# Shaping a minibinder for D-aminoacyl-tRNA deacylase

A phenylalanine on a loop, between a bare strand edge and a patch of leucines, marks this site on D-aminoacyl-tRNA deacylase from Shewanella sp. The binder has 65 residues. Every structure and every change in binding described here comes from computation, not experiment.

Target sequence: MIALIQRVSRASVVVDNQTIGAIDKGLLVLLGVEREDNREKMEKLATKVMSYRVFSDENGKMNLNLTQAGGSLLVVSQFTLAADTGRGLRPSFSGAGTPEQALGLYEEFVAFCRAQGVTTETGQFGADMKVELVNDGPVTFNLQV

Starting binder: EEKLGSITFKPSDKRPVVIEAYKDGKDYYYIKFYYRKKGEPFKLVKKEKVDSKELIKLLIKAFNQ

Predicted starting complex, target first:
Amino acid sequence: MIALIQRVSRASVVVDNQTIGAIDKGLLVLLGVEREDNREKMEKLATKVMSYRVFSDENGKMNLNLTQAGGSLLVVSQFTLAADTGRGLRPSFSGAGTPEQALGLYEEFVAFCRAQGVTTETGQFGADMKVELVNDGPVTFNLQV
Amino acid sequence: EEKLGSITFKPSDKRPVVIEAYKDGKDYYYIKFYYRKKGEPFKLVKKEKVDSKELIKLLIKAFNQ
Repeated sequence: MIALIQRVSRASVVVDNQTIGAIDKGLLVLLGVEREDNREKMEKLATKVMSYRVFSDENGKMNLNLTQAGGSLLVVSQFTLAADTGRGLRPSFSGAGTPEQALGLYEEFVAFCRAQGVTTETGQFGADMKVELVNDGPVTFNLQV
Repeated sequence: EEKLGSITFKPSDKRPVVIEAYKDGKDYYYIKFYYRKKGEPFKLVKKEKVDSKELIKLLIKAFNQ
């Protein structure tokens, strides 16, 4: 499972000219679900995202994680992040899970983050999404499990 | 060719980037990556079977442009 994280001072998802999810300070998370992903990998990745030290402390050093910084998550499914990891040479799926598997684990990822007490906003799976953001940094990391 | 969805990234002071996801036939996923210079229409930059590493590089570049 893959999470491309972007530190933001705010971000939103617009679908059909309606804002459907928005956060202030936090992380924009583009979530890619791979074929072999399961609940255990989902929980491990979500924990990694929330624990990753990418927020500045009082001395300007990136020593704080999301929860220590009081940040929120905006989680957007990017199905193609898991497409073709360079493994398959045959007419088969790349590393991506099916849309149904991706939706299921995407919803579980969001629910898990919320269960940890993190404000978690979402996009709309499979929609044409406009993601608006104010970069904070920028600070960008690719996290995988 | 079936469109699976799209994301338009609009950083507050950066040029927007569009990523469209497609399924081609039974087993292939690929992207169309679009970029726009200020005052120009969106231009298709890349259409290929996507290596996730290359997509991540493109996204990082788009976020940090």

That phenylalanine is target F79, and binder L4 and Y29 initially rest against it. The binder's first strand pairs with the backbone of target A127 to L133, while its helix lies across target L4, Q6, L30 and L81. Each step mutates the parent, the best design so far.

## Step 1: P11I/L55M

What comes of changing a first-strand proline and a helix leucine? The variant is a better predicted binder and becomes the parent.

I11 touches target L133 as the proline did, and isoleucine generally suits a strand better. M55 keeps contact with target L81 but leaves T80. The pose shifts, bringing binder F63 onto target L4 and breaking the salt bridge from binder K3 to target D128. Either mutation could be responsible.

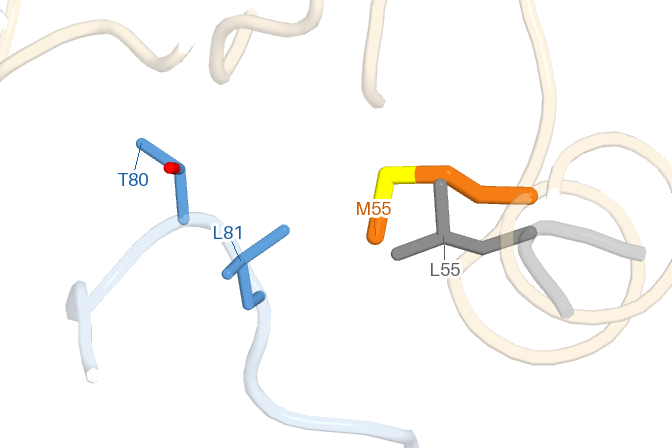
L55M beside target T80 and L81, with the old side chain gray, the new one orange and target residues blue. Each close-up shows one of several predicted models, with close polar atoms joined by dashes; only those that persist from model to model count as bonds in the text.

## Step 2: L4I/A21K/D27N/K53E

How does the binder take an isomer swap and three changes of charge? Predicted affinity decreases sharply, and the parent stays.

No reliable pose emerges. In the parent, binder L4 lies against target F79, D27 grazes target P91 and S92, and A21 and K53 have no lasting contact. Branching at position 4 or a bulky lysine on the second strand might disturb the fit, but the contacts single out neither.

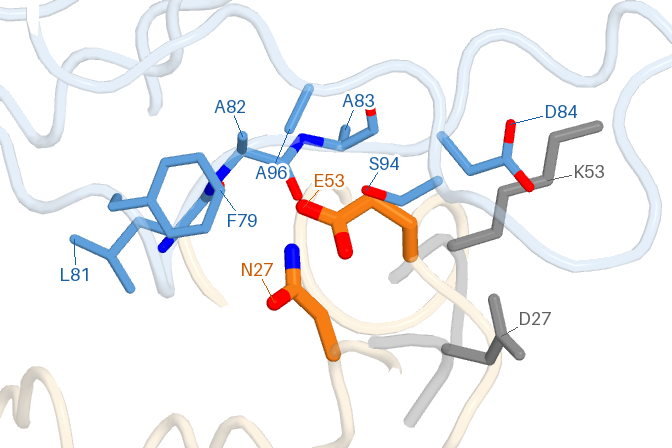
D27N/K53E overlaid on the parent's pose, near target F79, L81, A82 and D84.

## Step 3: D13L/Y22F/Y29Q/N64L

What if three side chains lose polar groups and a tyrosine becomes glutamine? Predicted binding is far weaker, so the mutations are dropped.

The variant has no dependable placement. Binder D13 and N64 had hydrogen-bonded to target N135 and T140, which leucine side chains cannot do. Y29 had rested on target T80, with Y22 just reaching it. Losing those bonds or the Y29 ring may each contribute.

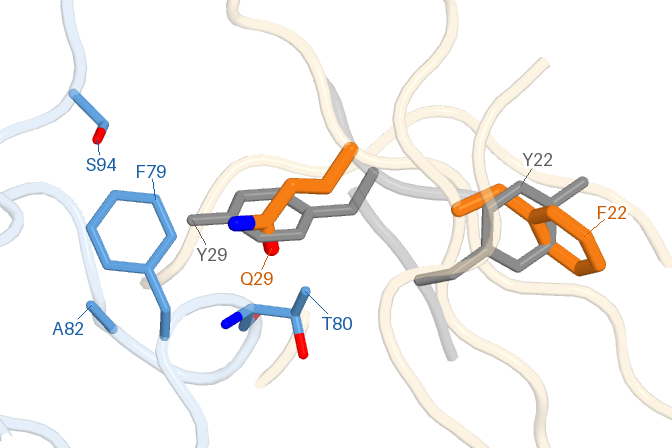
Y29Q/Y22F laid onto the parent's pose, with target F79, T80 and A82.

## Step 4: F9M/K23I/K53M/M55Q

What follows from these mutations in strand, loop and helix? The set is predicted to be strongly deleterious and is discarded.

The complex cannot be modelled with confidence. In the parent, binder F9 sits among target L30, V131 and L133, K23 leans on target F79, and M55 meets target L81; K53 has no stable partner. Giving up a ring and placing an amide beside a leucine plausibly weakens the nonpolar packing.

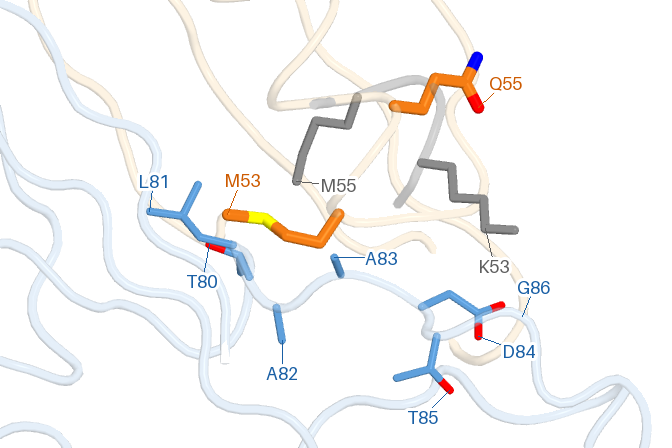
K53M/M55Q superimposed on the parent's pose, beside target T80 to G86.

## Step 5: D13T/F63H

What do a loop threonine and a helix histidine do? They give a much poorer predicted binder, and the parent is kept.

Binder F63 had nestled among target L4, Q6, L30 and T140, while D13 hydrogen-bonded to target N135. Histidine is smaller and more polar than phenylalanine and probably suits the leucines less well. With no trustworthy pose, an effect of D13T cannot be excluded.

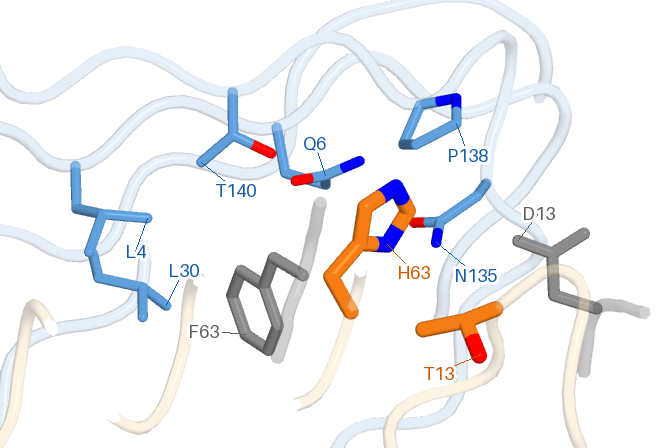
F63H/D13T placed on the parent's pose, with target L4, Q6, L30, N135 and T140.

## Step 6: F9Y/S12V/F63W/Q65M

What happens when both these phenylalanines grow and two polar residues turn nonpolar? Predicted affinity decreases, leaving the parent in place.

W63 keeps the phenylalanine's partners, but Y9 loses target L133 while holding L30 and V131. V12 retains its backbone bond and adds contact with target V134; M65 finds no regular partner. The pose moves, perhaps to accommodate the larger rings, and binder I60 leaves target N142.

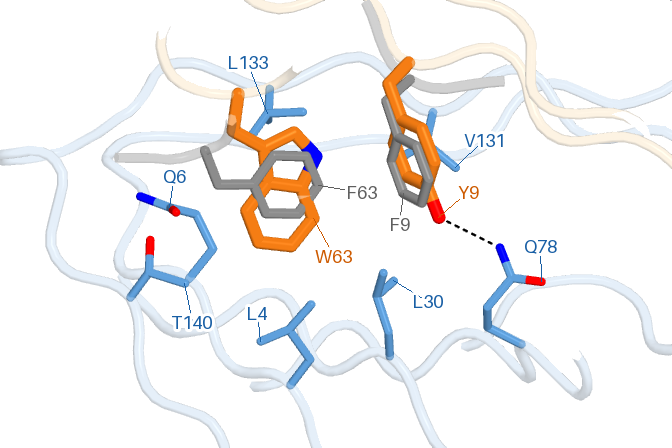
F63W/F9Y among target L4, Q6, L30, V131, L133 and T140.

## Step 7: G5L/A21V/L59R/F63I

How do two larger strand residues and two helix mutations fare? Predicted binding is much weaker, and none is retained.

No convincing pose is found. Binder G5 had lain close to target Q78 and G126 to D128, where leucine may not fit, while A21 had no firm contact. R59 would put a charge near target L4 and L81, and I63 removes the ring beside target L4 and Q6. Any of these could matter.

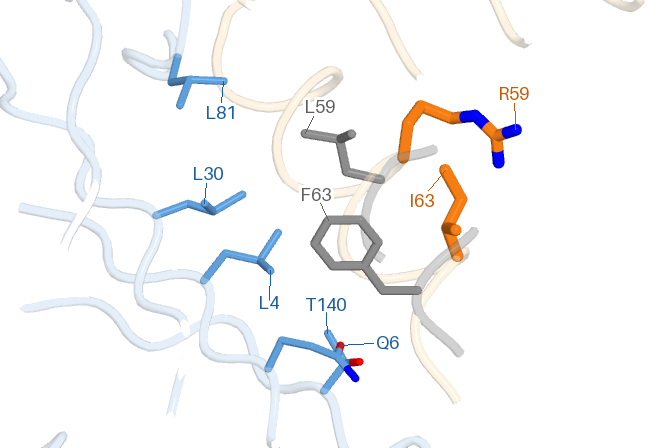
F63I/L59R overlaid on the parent's pose, with target L4, Q6, L30 and L81.

## Step 8: S6M/L59I

What is the effect of a strand methionine and a helix isoleucine? The pair is predicted to be neutral, so the parent stands.

M6 trades serine's hydrogen bonds to target D128 for packing against it, and keeps the backbone pairing with M129. I59 settles on target L4. As the pose shifts, binder K3 regains its salt bridge while F63 loses target L4. Gains and losses appear to cancel.

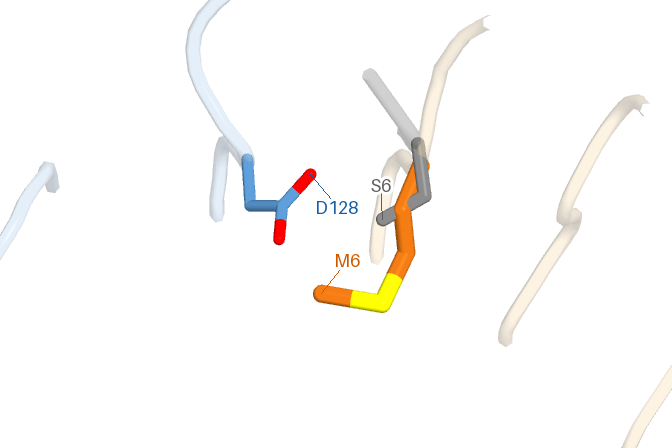
S6M next to target D128.

## Step 9: L4K/S6V/I7W

How do three mutations along the first strand play out? The result is a poorer predicted binder and is set aside.

Binder K4 loses the leucine's contact with target F79. V6 keeps its backbone bond to target M129 but none to D128. W7 reaches target Q78 and F79 while leaving V131, and the pose shifts. The large ring may fit less well against the strand edge than isoleucine.

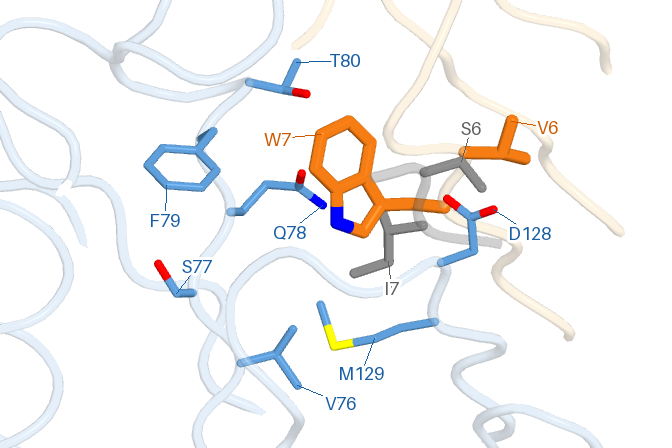
I7W/S6V with target Q78, F79, D128 and M129.

## Step 10: E1S/P16I/M55L

What if the first residue and a second-strand proline change, and leucine returns at 55? Predicted affinity increases, making this the new parent.

L55 now meets target F79 instead of L81. Binder K3 and K10 form salt bridges with target D128 and E132, and F9 reaches target L28, though the backbone bond from S12 to target L133 goes. S1 and I16 make no lasting target contact. Replacing proline may steady the binder's sheet, but that effect is not isolated.

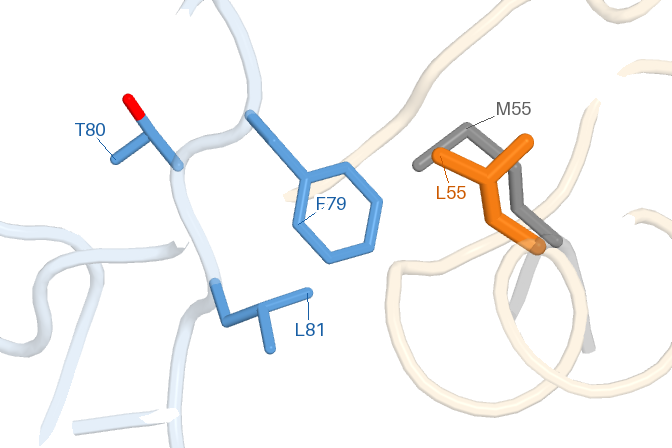
M55L beside target F79, T80 and L81.

## Step 11: I19V/E20F/K32Y/P41K

What do three sheet mutations and a loop lysine bring? Predicted binding is essentially unchanged, and the parent remains.

Binder I19 only brushed target L30 and F79, and V19 has no persistent contact. The other three positions stay clear of the target before and after, consistent with the small effect. Binder S52 loses its packing against target L81 at no evident net cost.

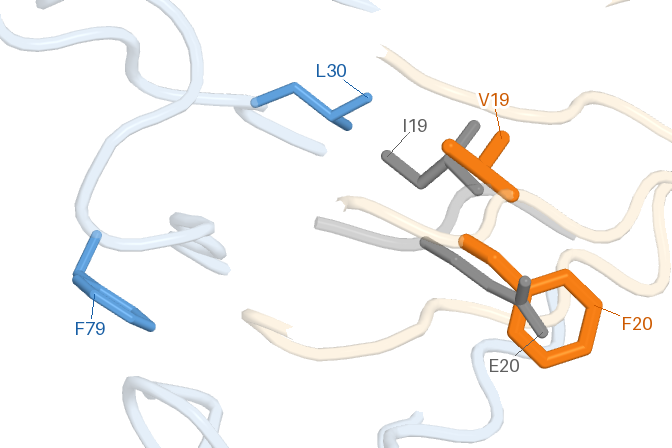
I19V/E20F near target L30 and F79.

## Step 12: I7E/F63M

How does a strand glutamate combine with a helix methionine? The combination is predicted to be highly deleterious and is abandoned.

The binder's position becomes uncertain. I7 had packed against target Q78 and M129, and F63 against target L4, Q6 and L133. Glutamate risks burying a charge, while methionine is nonpolar but lacks a flat, rigid face. Both parts of the interface may suffer.

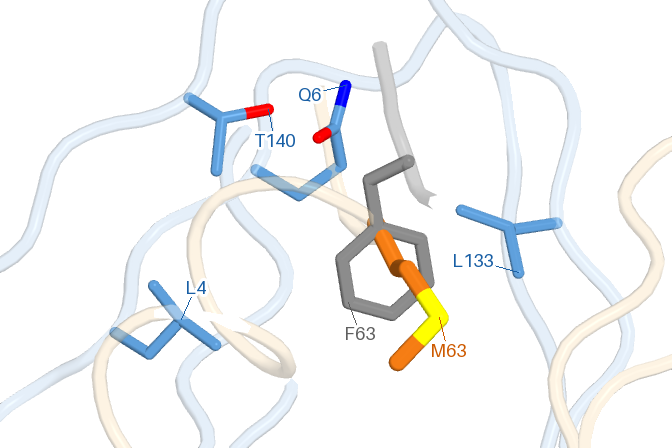
F63M superimposed on the parent's pose, among target L4, Q6, L133 and T140.

## Step 13: K3H/Y29H/I60Q

What happens with two histidines and a helix glutamine? Predicted affinity decreases greatly, and the parent carries on.

There is no credible pose to inspect. Mostly uncharged histidine is a poor substitute for binder K3 in its salt bridge with target D128. Y29 had packed on target T80 and hydrogen-bonded to its backbone, and I60 had covered target L4. Shortening the one and making the other polar may add to the loss.

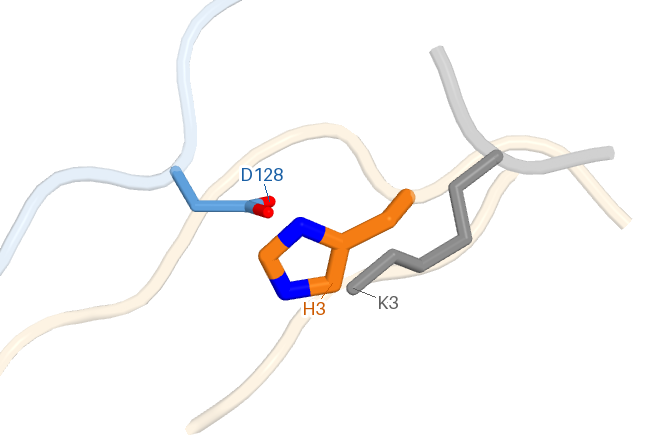
K3H laid onto the parent's pose, beside target D128.

## Step 14: S52V/L59I

What do two beta-branched residues do in the helix? Predicted binding is weaker, so neither is kept.

Binder S52 had touched target L81 and hydrogen-bonded to the backbone of A82; valine has no hydroxyl and moves against target A83. I59 still meets target L4, while the binder's K3 salt bridge disappears. L59I was part of a neutral pair in step 8, which points toward S52V, although that parent was different.

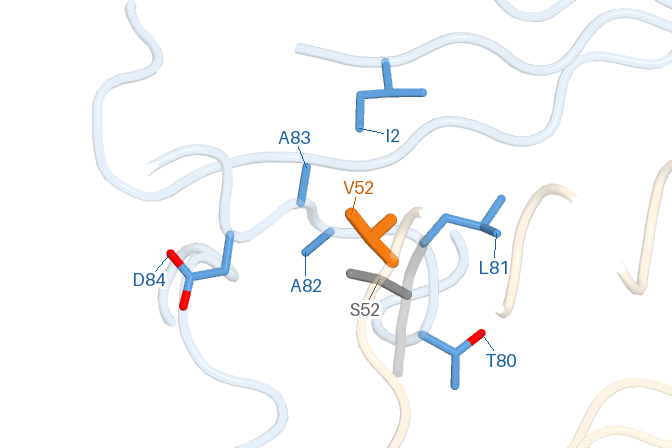
S52V with target L81, A82 and A83.

## Step 15: S6Q/K10H/D27W/N64V

How does replacing these four polar residues turn out? The variant is a poorer predicted binder and goes no further.

Binder Q6 keeps its backbone bonds but loses the side-chain bond to target D128. H10 gives up the salt bridge with target E132, V64 loses the hydrogen bond to target T140, and the K3 salt bridge also goes. W27 gains packing on target F79, T80 and A83, apparently too little to compensate.

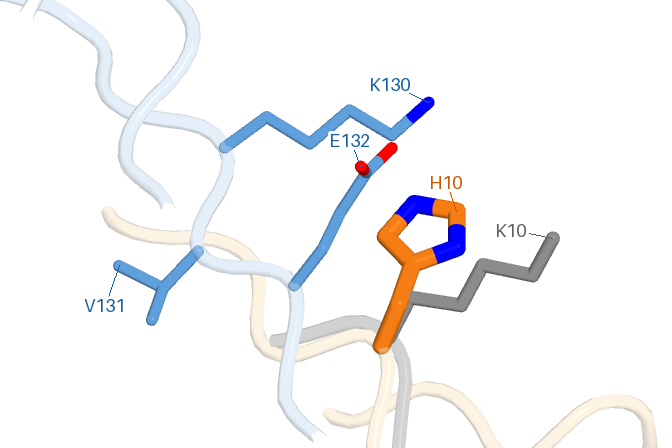
K10H alongside target K130, V131 and E132.

## Step 16: I56R/F63D

What comes of putting two charges in the helix? They are predicted to be severely deleterious, and the parent is retained.

No well-defined complex results. Binder I56 had rested on target N142, and F63 on target L4, Q6 and L133. Aspartate would leave those leucines poorly covered and be costly to strip of water. This is a likely cause, though R56 may share the blame.

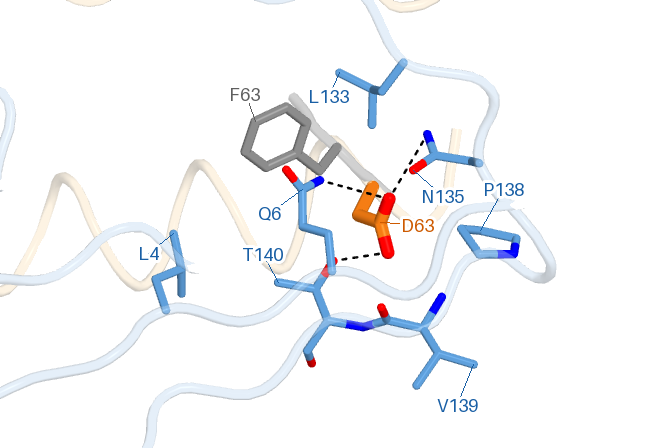
F63D overlaid on the parent's pose, with target L4, Q6, L133 and T140.

## Step 17: L4Y/I7V/A21L

What if two strand residues grow and another shrinks? Predicted affinity decreases, and the variant is dropped.

Binder Y4, like the leucine before it, only skims the target. L21 gains contact with target F79 and T80, but V7 loses isoleucine's packing on target Q78 and hardly reaches M129. The binder's K3 salt bridge is lost too. Valine may be too short here.

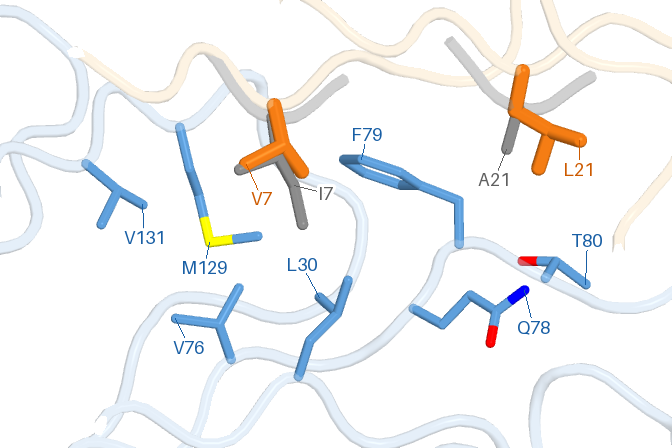
I7V/A21L with target Q78, F79, T80, M129 and V131.

## Step 18: I19V/Y30D/K32Y/F33M

How do four mutations across the second and third strands fare? Predicted binding is stronger, and the variant becomes the parent.

Binder V19 and I7 now pack against target F79, while F9 leaves target L28. Positions 30, 32 and 33 have no sustained target contact. I19V and K32Y brought no net gain in step 11, so Y30D or F33M may help reshape the sheet, or the earlier companions may have masked a benefit.

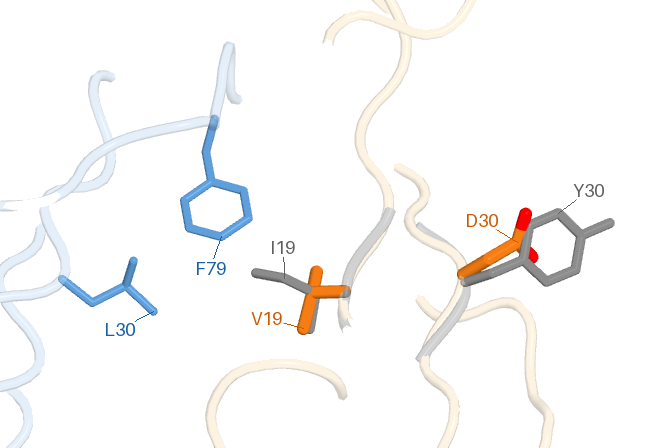
I19V/Y30D near target L30 and F79.

## Step 19: G5A/I11V/F63N

What follows from two small strand changes and a helix asparagine? The variant is a far poorer predicted binder, so the parent stays.

N63 hydrogen-bonds to target Q6 but loses the ring's packing on target L4, L133 and T140. A5 and V11 make only glancing contacts, and binder S6 loses backbone bonds to target Q78 and A127. The new bond probably cannot replace the buried ring, and alanine's methyl may also disturb the strand.

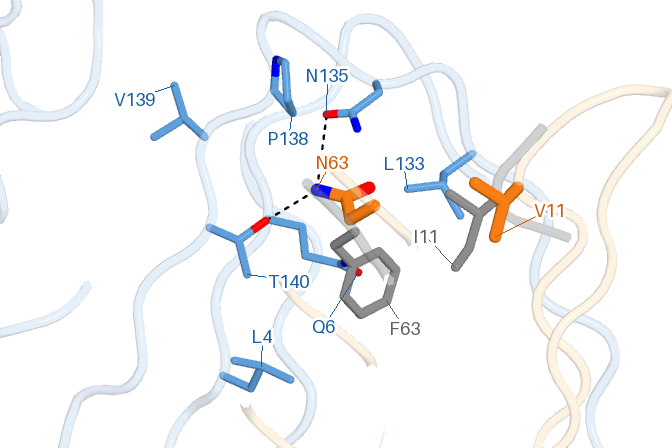
F63N/I11V with target L4, Q6, L133, N135 and T140.

## The resulting design

The best design overall comes from step 18. It carries E1S/P11I/P16I/I19V/Y30D/K32Y/F33M and is a far better predicted binder than the start, with a confidently modelled interface.

Final binder: SEKLGSITFKISDKRIVVVEAYKDGKDYYDIYMYYRKKGEPFKLVKKEKVDSKELIKLLIKAFNQ

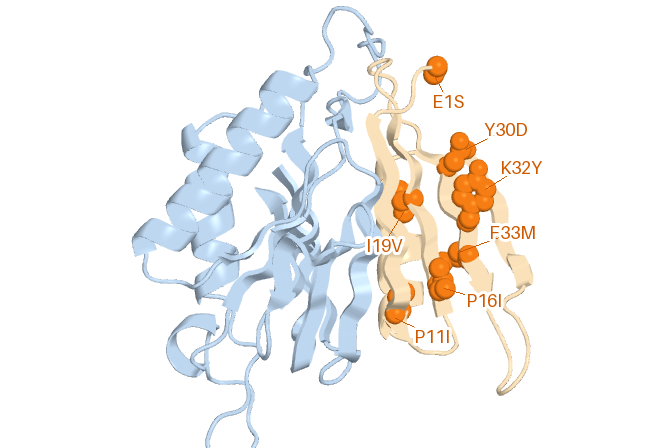
The final complex, with the target pale blue, the binder pale orange and side chains that differ from the start as orange spheres.

## What this target wants

The predictions favor a binder strand whose positions 6, 8 and 10 pair with the backbone of target A127 to L133. Lysines at binder 3 and 10 complement target D128 and E132. Isoleucine at 7 and phenylalanine at 9 supply nonpolar packing beside target V131, and binder I7, V19, A21 and Y29 gather around target F79.

On the helix, they favor phenylalanine at 63, against target L4, Q6, L133 and T140. Every variant replacing it has weaker predicted binding, least severely the one with tryptophan, although each carries other mutations too. Aliphatic residues at binder 56, 59 and 60 cover target I2 and L4, while small polar S52 and N64 sit by target L81 and T140.

The predictions argue against charged or polar residues at the nonpolar positions, resizing binder I7, and adding a side chain at G5. Most retained mutations make no direct contact, so the binder's own sheet also seems worth tuning. Because mutations always come in groups, these preferences for individual positions remain inferences.